# A minibinder against a peptidase A2 domain

The target is a bacterial protein containing a peptidase A2 domain. Its site combines an exposed strand and the loops flanking it, a loop near the N-terminus, and a further loop carrying an aspartate. The binder is a 90-residue miniprotein. Nothing here has been made or assayed, so all structures and binding effects are predictions.

Target sequence: MPRNWASFPSFSLPVISLRVGGTIVRALVDTGASQSLVDPRLVKQLDLEREGLGWIVGIQTVPIQVPLVTVRGAAIGRCPLKPFKAGIIDLTNLRIGVQLVLGVNAFRGYRLQFNFAQGKLYLLS

Starting binder: VFNKEFLTKEEVSEILYLLVRPQSKHEKTVYYDENGEKISLEEFLEKLYGTQILNLTINIDIDGNTKDFEVEVRAKDGRVYKLRGEIVWE

Co-folded model of the target and the binder:
């Protein structure tokens, strides 16, 4: 069976590694968020083109406007993610070493299963 | 990092906020007990406090909206049971 999961530390926040094009990226899974976020350094590394502005709701619940990109070619194991929009914002302030935050829009059409004991996130269809 | 033996109130809130919070002010969560009966958020949280979360399953539609979720937990006495939530429009 083709791999349909990513690992994260057991009983911890779901920080995973996934492939985006030819690059391995560390991401936080934040399915409570409608919008994905991407660090500017990753945008530059992937040579993504800005596509106007979008709104994200920040920590203080005040919306902020940020540049948008579309992330393409992302996959968790052998499971491709549909292209998804992400707002560009500096993620170093999270202090968890991620360059990508995967909102629910990254997982359109998937059923997700977080197995916290094993530290695995499964993508089911 | 979650306490793998038993969840604190804060850890339960963090998991629900991170993974299954409603996407807009026009959505709310309807909570169900292990028998499928509607319960309040407070009752839902009371059933999660002091358990070990084993699995969380989230159903996401083709448009990127969370439809519903299921939490599988182990209680202190070893029983395993499931609780559900559903995201609905107001």
């Amino acid at each position: 069976m083709p791999r349909n999961w990513a690992s994260f530390p057991s009983f911890s926040l779901p920080v995973i590694s996934l492939r985006v094009g030819g690059t391995i990226v560390r991401a936080l899974v934040d399915t409570g968020a409608s919008q994905s976020l991407v660090d500017p350094r990753l945008v530059k590394q992937l040579d993504l083109e800005r596509e106007g502005l979008g709104w994200i709701v920040g920590i203080q619940t005040v919306p902020i406007q940020v540049p948008l990109v579309t992330v393409r070619g992302a996959a968790i194991g052998r499971c491709p993610l549909k292209p998804f929009k992400a707002g560009i914002i500096d993620l170093t302030n999270l202090r968890i070493g991620v360059q990508l935050v995967l909102g629910v829009n990254a997982f359109r059409g998937y059923r997700l299963q977080f197995n916290f004991a094993q530290g695995k996130l499964y993508l089911l269809s | 990092v979650f306490n793998k033996e038993f969840l604190t109130k804060e850890e339960v809130s963090e998991i629900l906020y991170l993974l299954v919070r409603p996407q807009s002010k026009h959505e709310k969560t309807v909570y169900y007990d292990e028998n499928g009966e509607k319960i309040s958020l407070e009752e839902f949280l009371e059933k999660l406090y002091g358990t070990q979360i084993l699995n969380l399953t989230i159903n996401i539609d083709i448009d990127g909206n969370t439809k519903d979720f299921e939490v599988e937990v182990r209680a202190k006495d070893g029983r395993v049971y499931k609780l559900r939530g559903e995201i609905v429009w107001e």

At the start, the binder's second strand pairs through backbone hydrogen bonds with target residues Gly109 to Phe116. The end of its first helix meets target Asp30 to Gly32, and its N-terminal loop lies against target Phe11. Below, residues belong to the binder unless assigned to the target.

## The loops and the end of the paired strand

Round 1 introduces Leu48→Val and Ile62→Glu, and the binder's hold on the target is predicted to tighten. Ile62, in the loop after the paired strand, only grazes target Lys82, Arg108 and Gly109, whereas the glutamate forms a salt bridge with that lysine. An acid plausibly suits this basic patch, although the change in the second helix, which makes no lasting target contact, may also contribute. Both changes enter the running best.

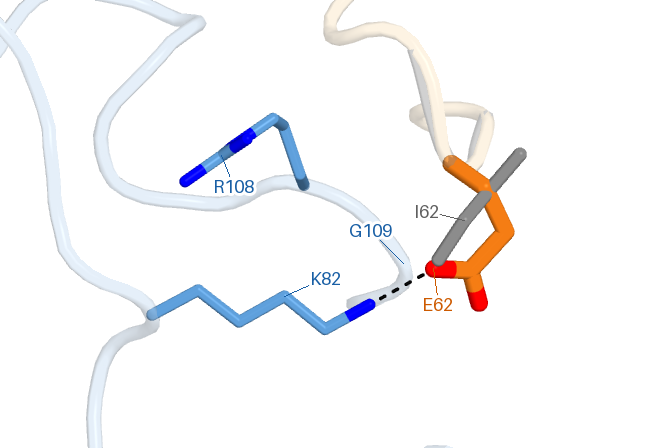
Ile62→Glu, with the old side chain in gray, the new one in orange, and target Lys82, Arg108 and Gly109 in blue. Dashes in these pictures mark polar contacts in a single prediction; the description keeps to bonds found in a majority of the models.

Round 2 tries Asn3→Lys, Ser13→Ala and Val30→Ile, and the modelled interaction is essentially unaffected. Asn3 hydrogen-bonds to target Ser12 and, backbone to backbone, to target Phe11; the lysine merely brushes the latter. Those bonds therefore appear dispensable. Positions 13 and 30 stay off the interface, and the running best stands.

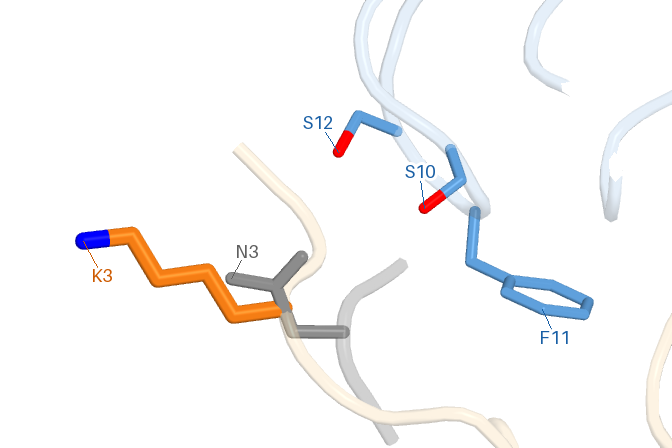
Asn3→Lys beside target Ser10, Phe11 and Ser12.

In round 3, the computed outcome of Ile60→Glu with Gly64→Ser is a large loss of engagement. Ile60 rests against target Val104, Phe107 and Leu112 and shares a backbone bond with target Tyr110. Glutamate retains only a faint touch on the valine, while loop position 64 loses its marginal contacts. The cost of placing a charge among hydrophobic side chains is the likeliest explanation, though the changes are not separated. Neither is kept.

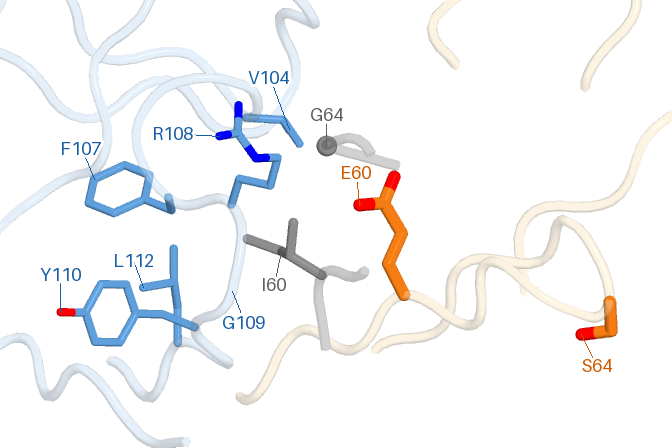
Ile60→Glu and Gly64→Ser, with target Val104, Phe107, Tyr110 and Leu112 among the residues drawn.

In silico, round 4's Gln23→Ala and Lys25→Glu should not appreciably alter affinity. In the loop after the first helix, Gln23 lies against target Ser34 and Val104, and alanine still reaches the serine. Position 25 has no stable contact with either charge. The long glutamine side chain seems to add little, and the running best is retained.

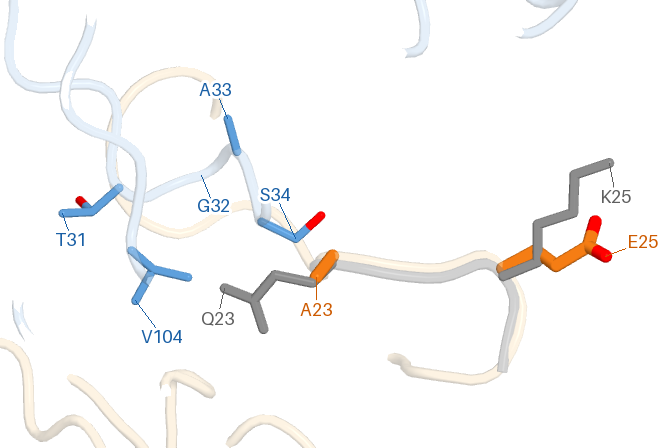
Gln23→Ala and Lys25→Glu, shown with target Thr31 to Ser34 and Val104.

Round 5 combines Arg21→His, Asn55→Met and Ile60→Tyr, which are expected to weaken binding greatly. Histidine, shorter and mostly neutral, gives up the arginine's salt bridge to target Asp30 and its hydrogen bond to the backbone of target Gly32. On the paired strand, methionine trades a hydrogen bond with target Gln113 for packing against that residue and target Asn115. Tyr60 still meets target Val104 and Leu112 but loses Phe107 and the backbone bond to Tyr110, suggesting that its ring fits poorly. Any of these could contribute, and all are discarded.

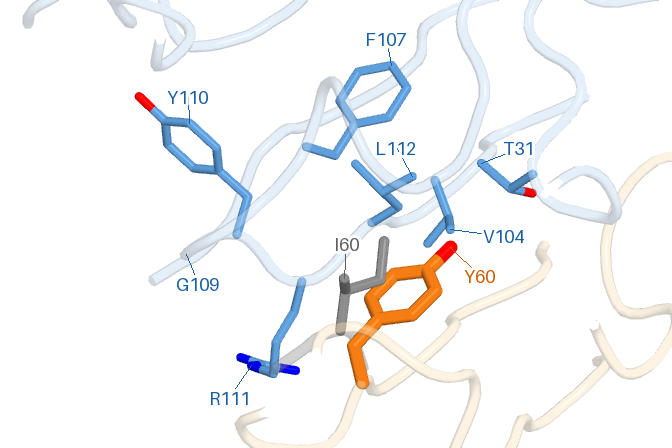
Ile60→Tyr among target Val104, Phe107, Tyr110 and Leu112.

## The N-terminal loop and the periphery

With Phe2→Val and Asp63→Tyr in round 6, the predicted hold on the target is about the same. Phe2 covers target Phe11, Ser12 and Leu13, contacts that the smaller valine does not sustain. Loop position 63 skims target Arg108 before and after. The Glu62 salt bridge also disappears, so the contacts do not explain the even result. The running best stays.

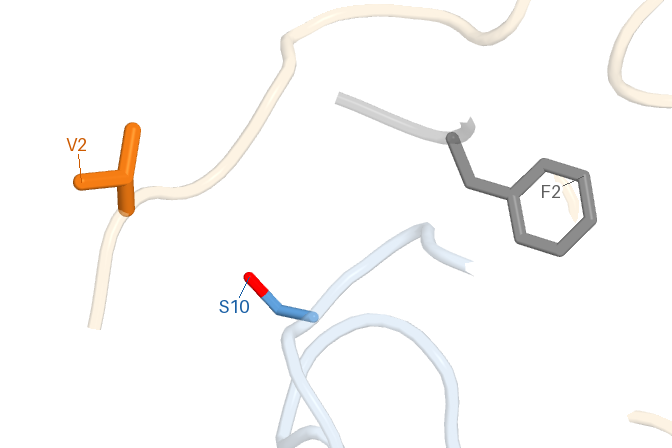
Phe2→Val near target Ser10, with the old binder laid onto the new pose.

Round 7 pairs Asn3→Lys with Tyr49→Asp, and the modelled interaction benefits. Lys3 preserves the backbone bond to target Phe11 this time, but lacks the asparagine's bond to target Ser12. Loop position 49 has no persistent target contact in either form, so the contacts offer no clear cause. Since Asn3→Lys belongs to a neutral set in round 2, the aspartate may be acting indirectly, perhaps through overall charge or loop shape. Both changes are carried forward.

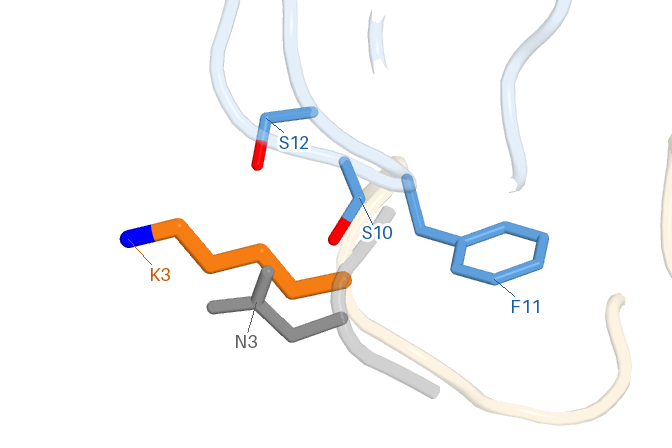
Asn3→Lys next to target Ser10, Phe11 and Ser12.

For round 8, the predicted result of Lys38→Glu, Thr51→Val and Thr66→Ile is a loss of engagement. All three lie in loops, and only position 66 reaches the target, where isoleucine turns a glancing contact with target Val104 into packing. Elsewhere, Leu18 comes away from target Asp30 and Leu19 from target Phe114. A peripheral gain may thus be outweighed by poorer seating of the helix, and the set is dropped.

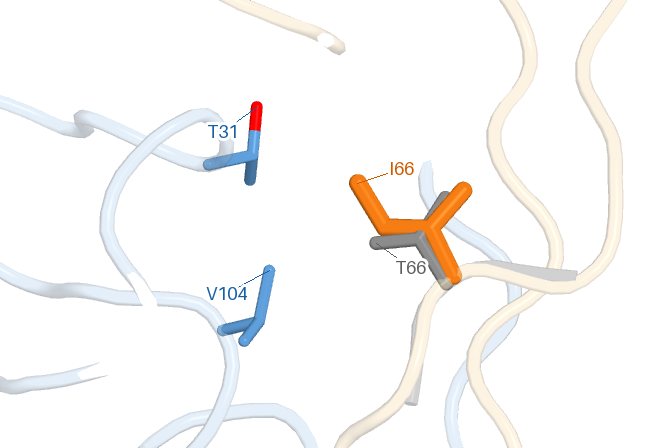
Thr66→Ile beside target Thr31 and Val104.

## Along the paired strand

Round 9 brings Phe2→Tyr and Ile58→Val, which in silico should leave affinity much as it is. Tyrosine exchanges packing on target Ser12 and Leu13 for a light touch on target Phe11. Valine, also β-branched and well suited to a strand, preserves the backbone bond to target Leu112 and the packing against target Phe114, which probably explains why it is tolerated. The running best is unchanged.

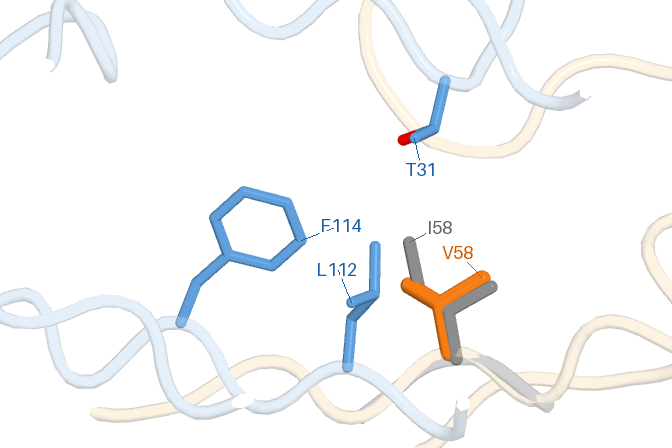
Ile58→Val with target Thr31, Leu112 and Phe114.

In round 10, Glu5→Ser and Thr57→Val are expected to leave binding as is. Ser5 just reaches target Phe11, where glutamate has no regular contact. Valine, similar in shape to threonine, stays against target Arg111 and adds target Gln113, so the hydroxyl at this strand position seems unnecessary. Neither change is adopted.

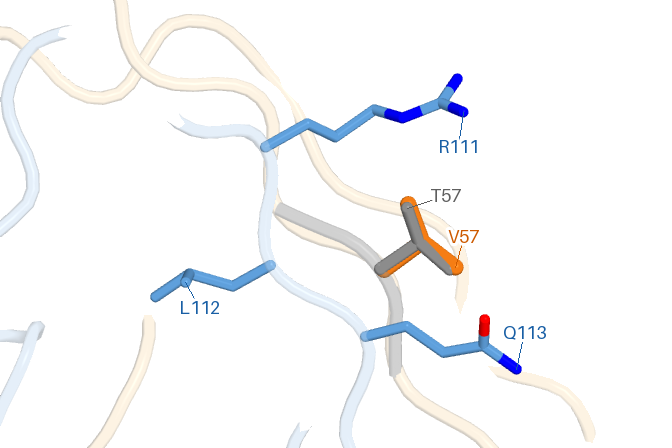
Thr57→Val against target Arg111, Leu112 and Gln113.

## The first helix and the strand

With Leu18→Tyr and Ile60→Leu in round 11, the computed hold is roughly unchanged. Near the helix end, tyrosine keeps leucine's contact with target Asp30 and its backbone bond to target Gly32, while exchanging target Pro14 for Leu28. Leu60 remains against target Val104 and Phe107 but not Leu112. There appears to be room for a ring at 18 and for another aliphatic residue at 60, although opposing effects could cancel. The running best stands.

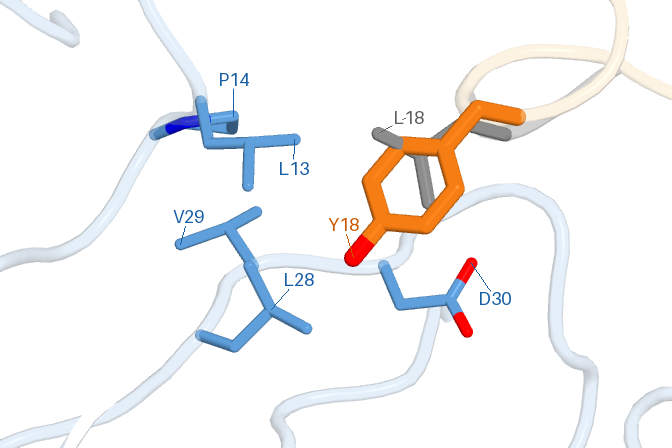
Leu18→Tyr with target Leu13, Pro14, Leu28, Val29 and Asp30.

Round 12 makes Leu18→Val and Leu19→Ala, and the predicted interaction suffers severely. Both positions retain their backbone bonds to the target's Thr31–Gly32 loop. However, Val18 no longer reaches target Pro14 or Asp30, and Ala19 falls short of target Phe114. Backbone bonds alone seem insufficient here without side chains large enough to cover the neighboring surface. The loss cannot be divided between the changes, and both are rejected.

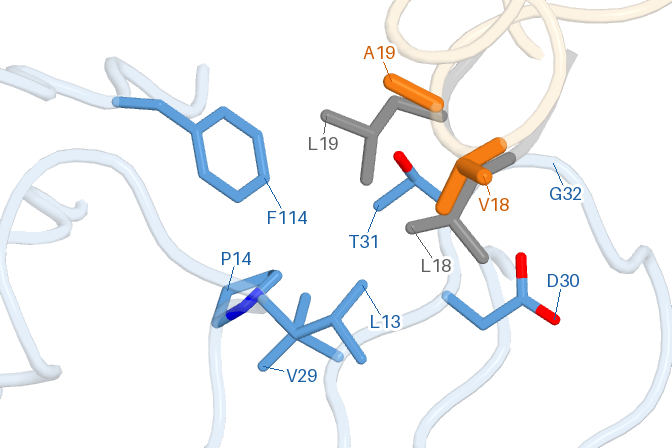
Leu18→Val and Leu19→Ala, with target Pro14, Asp30, Thr31, Gly32 and Phe114 among the residues drawn.

## The strand and its neighbors

In round 13, the modelled effect of Phe2→Tyr with Gln52→Glu is a loss of engagement. Tyr2 again gives up packing on target Ser12 and Leu13, and only skims target residues 10 to 12. At the start of the strand, Glu52 lies against target Phe11 as glutamine does. Because Phe2→Tyr is tolerated in round 9, the new charge beside an aromatic ring is the more likely cause. The pair is not kept.

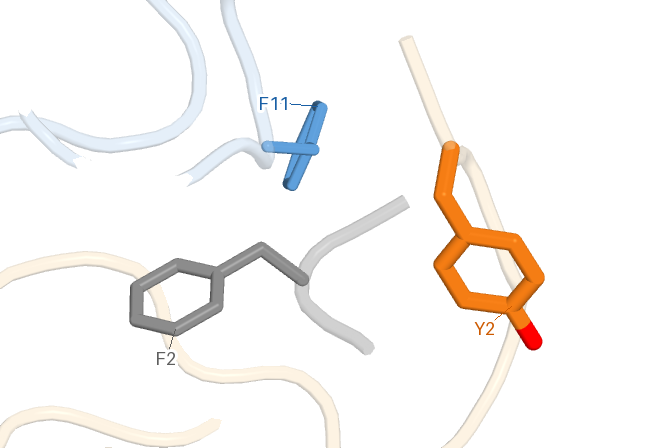
Phe2→Tyr near target Phe11, with the old binder laid onto the new pose.

In silico, Val20→Ser and Ile58→Val in round 14 should lower affinity. Position 20 makes only slight contact with target Gly32 either way, and Val58 again preserves the isoleucine's contacts. Leu19, however, loses its backbone bond to that glycine. Given round 9, the serine is the stronger suspect, possibly because it unsettles the helix end. The running best remains.

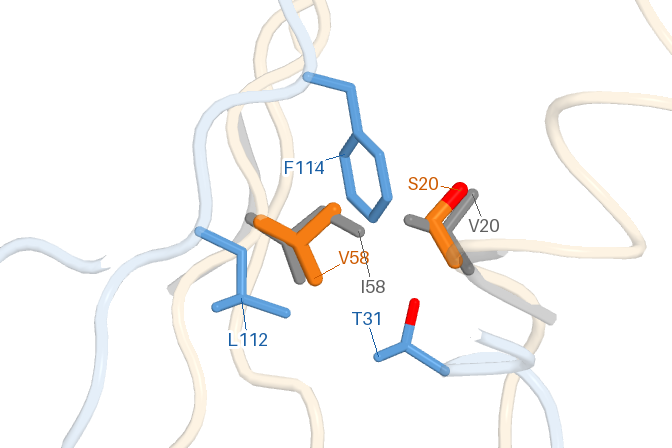
Ile58→Val and Val20→Ser, shown with target Thr31, Leu112 and Phe114.

Round 15 applies Gln52→Tyr and Thr57→Glu, which are expected to weaken binding. Tyr52 adds target Ala117 to the existing contact with target Phe11, and Glu57 adds a salt bridge to its packing on target Arg111. Meanwhile, Phe2 leaves target Ser12 and Leu13, and Asn55 loses its bond to target Gln113, though such losses also occur in neutral rounds. The contacts give no firm explanation; glutamate may suit the strand less well than β-branched threonine or valine. Both changes are set aside.

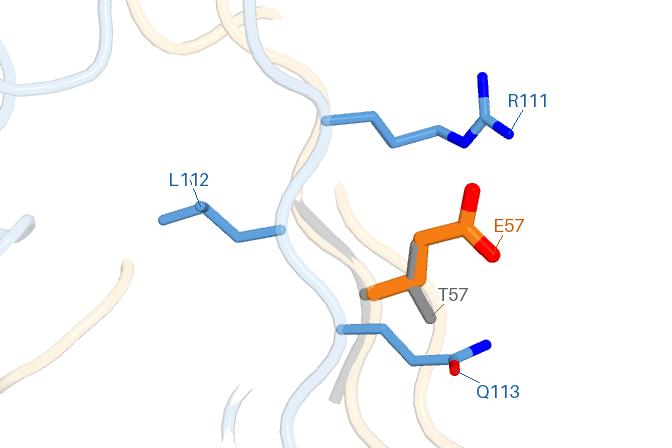
Thr57→Glu beside target Arg111, Leu112 and Gln113.

## The helix and its surrounding loops

With Glu5→Gly, Leu18→Phe and Lys25→Glu in round 16, the hold on the target is predicted to tighten. Phe18 keeps leucine's contacts with target Pro14, Asp30 and Gly32 and extends to target Leu13 and Leu28. Phe2 also reaches target Pro14, and Ile60 regains backbone bonds to target Gly109 and Tyr110, while Arg21 loses its salt bridge. Positions 5 and 25 make no lasting contact, so fuller hydrophobic coverage by Phe18 is the probable, though not isolated, cause. Tyrosine covers less of this patch in round 11, perhaps because of its hydroxyl. All three changes are carried forward.

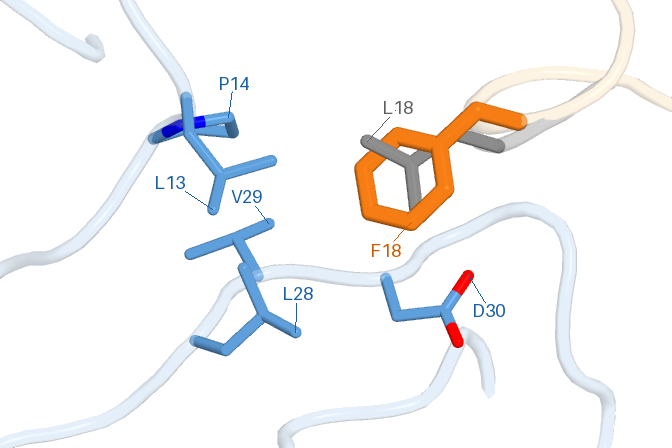
Leu18→Phe among target Leu13, Pro14, Leu28, Val29 and Asp30.

## The whole interface

The best design overall is that of round 16, carrying Asn3→Lys, Glu5→Gly, Leu18→Phe, Lys25→Glu, Leu48→Val, Tyr49→Asp and Ile62→Glu. It is predicted to bind far better than the starting binder, and its interface is modelled with confidence.

Final binder: VFKKGFLTKEEVSEILYFLVRPQSEHEKTVYYDENGEKISLEEFLEKVDGTQILNLTINIDEDGNTKDFEVEVRAKDGRVYKLRGEIVWE

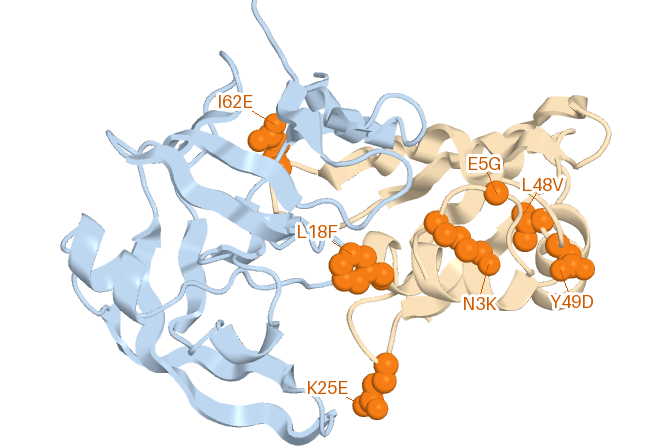
The whole final complex, with the target in pale blue, the binder in pale orange and side chains that differ from the start as orange spheres.

The predictions favor a binder strand that pairs with target Gly109 to Phe116, supported by hydrophobic side chains. Leu56 and isoleucine or valine at 58 cover target Phe114, and an aliphatic residue at 60 fits against target Val104, Phe107 and Leu112. On the helix, they favor large nonpolar residues: phenylalanine at 18 for target Leu13, Pro14 and Leu28, and leucine at 19 for target Phe114. An acid at 62 complements target Lys82, while positions 2, 3 and 23 appear more permissive.

Although each is tried only alongside other changes, the predictions argue against glutamate or tyrosine at 60, shrinking 18 and 19 together, serine at 20, and replacing Gln52 with glutamate or tyrosine. An added salt bridge does not guarantee a predicted gain, and the clearest preference is for well-fitted hydrophobic packing around an intact strand pairing.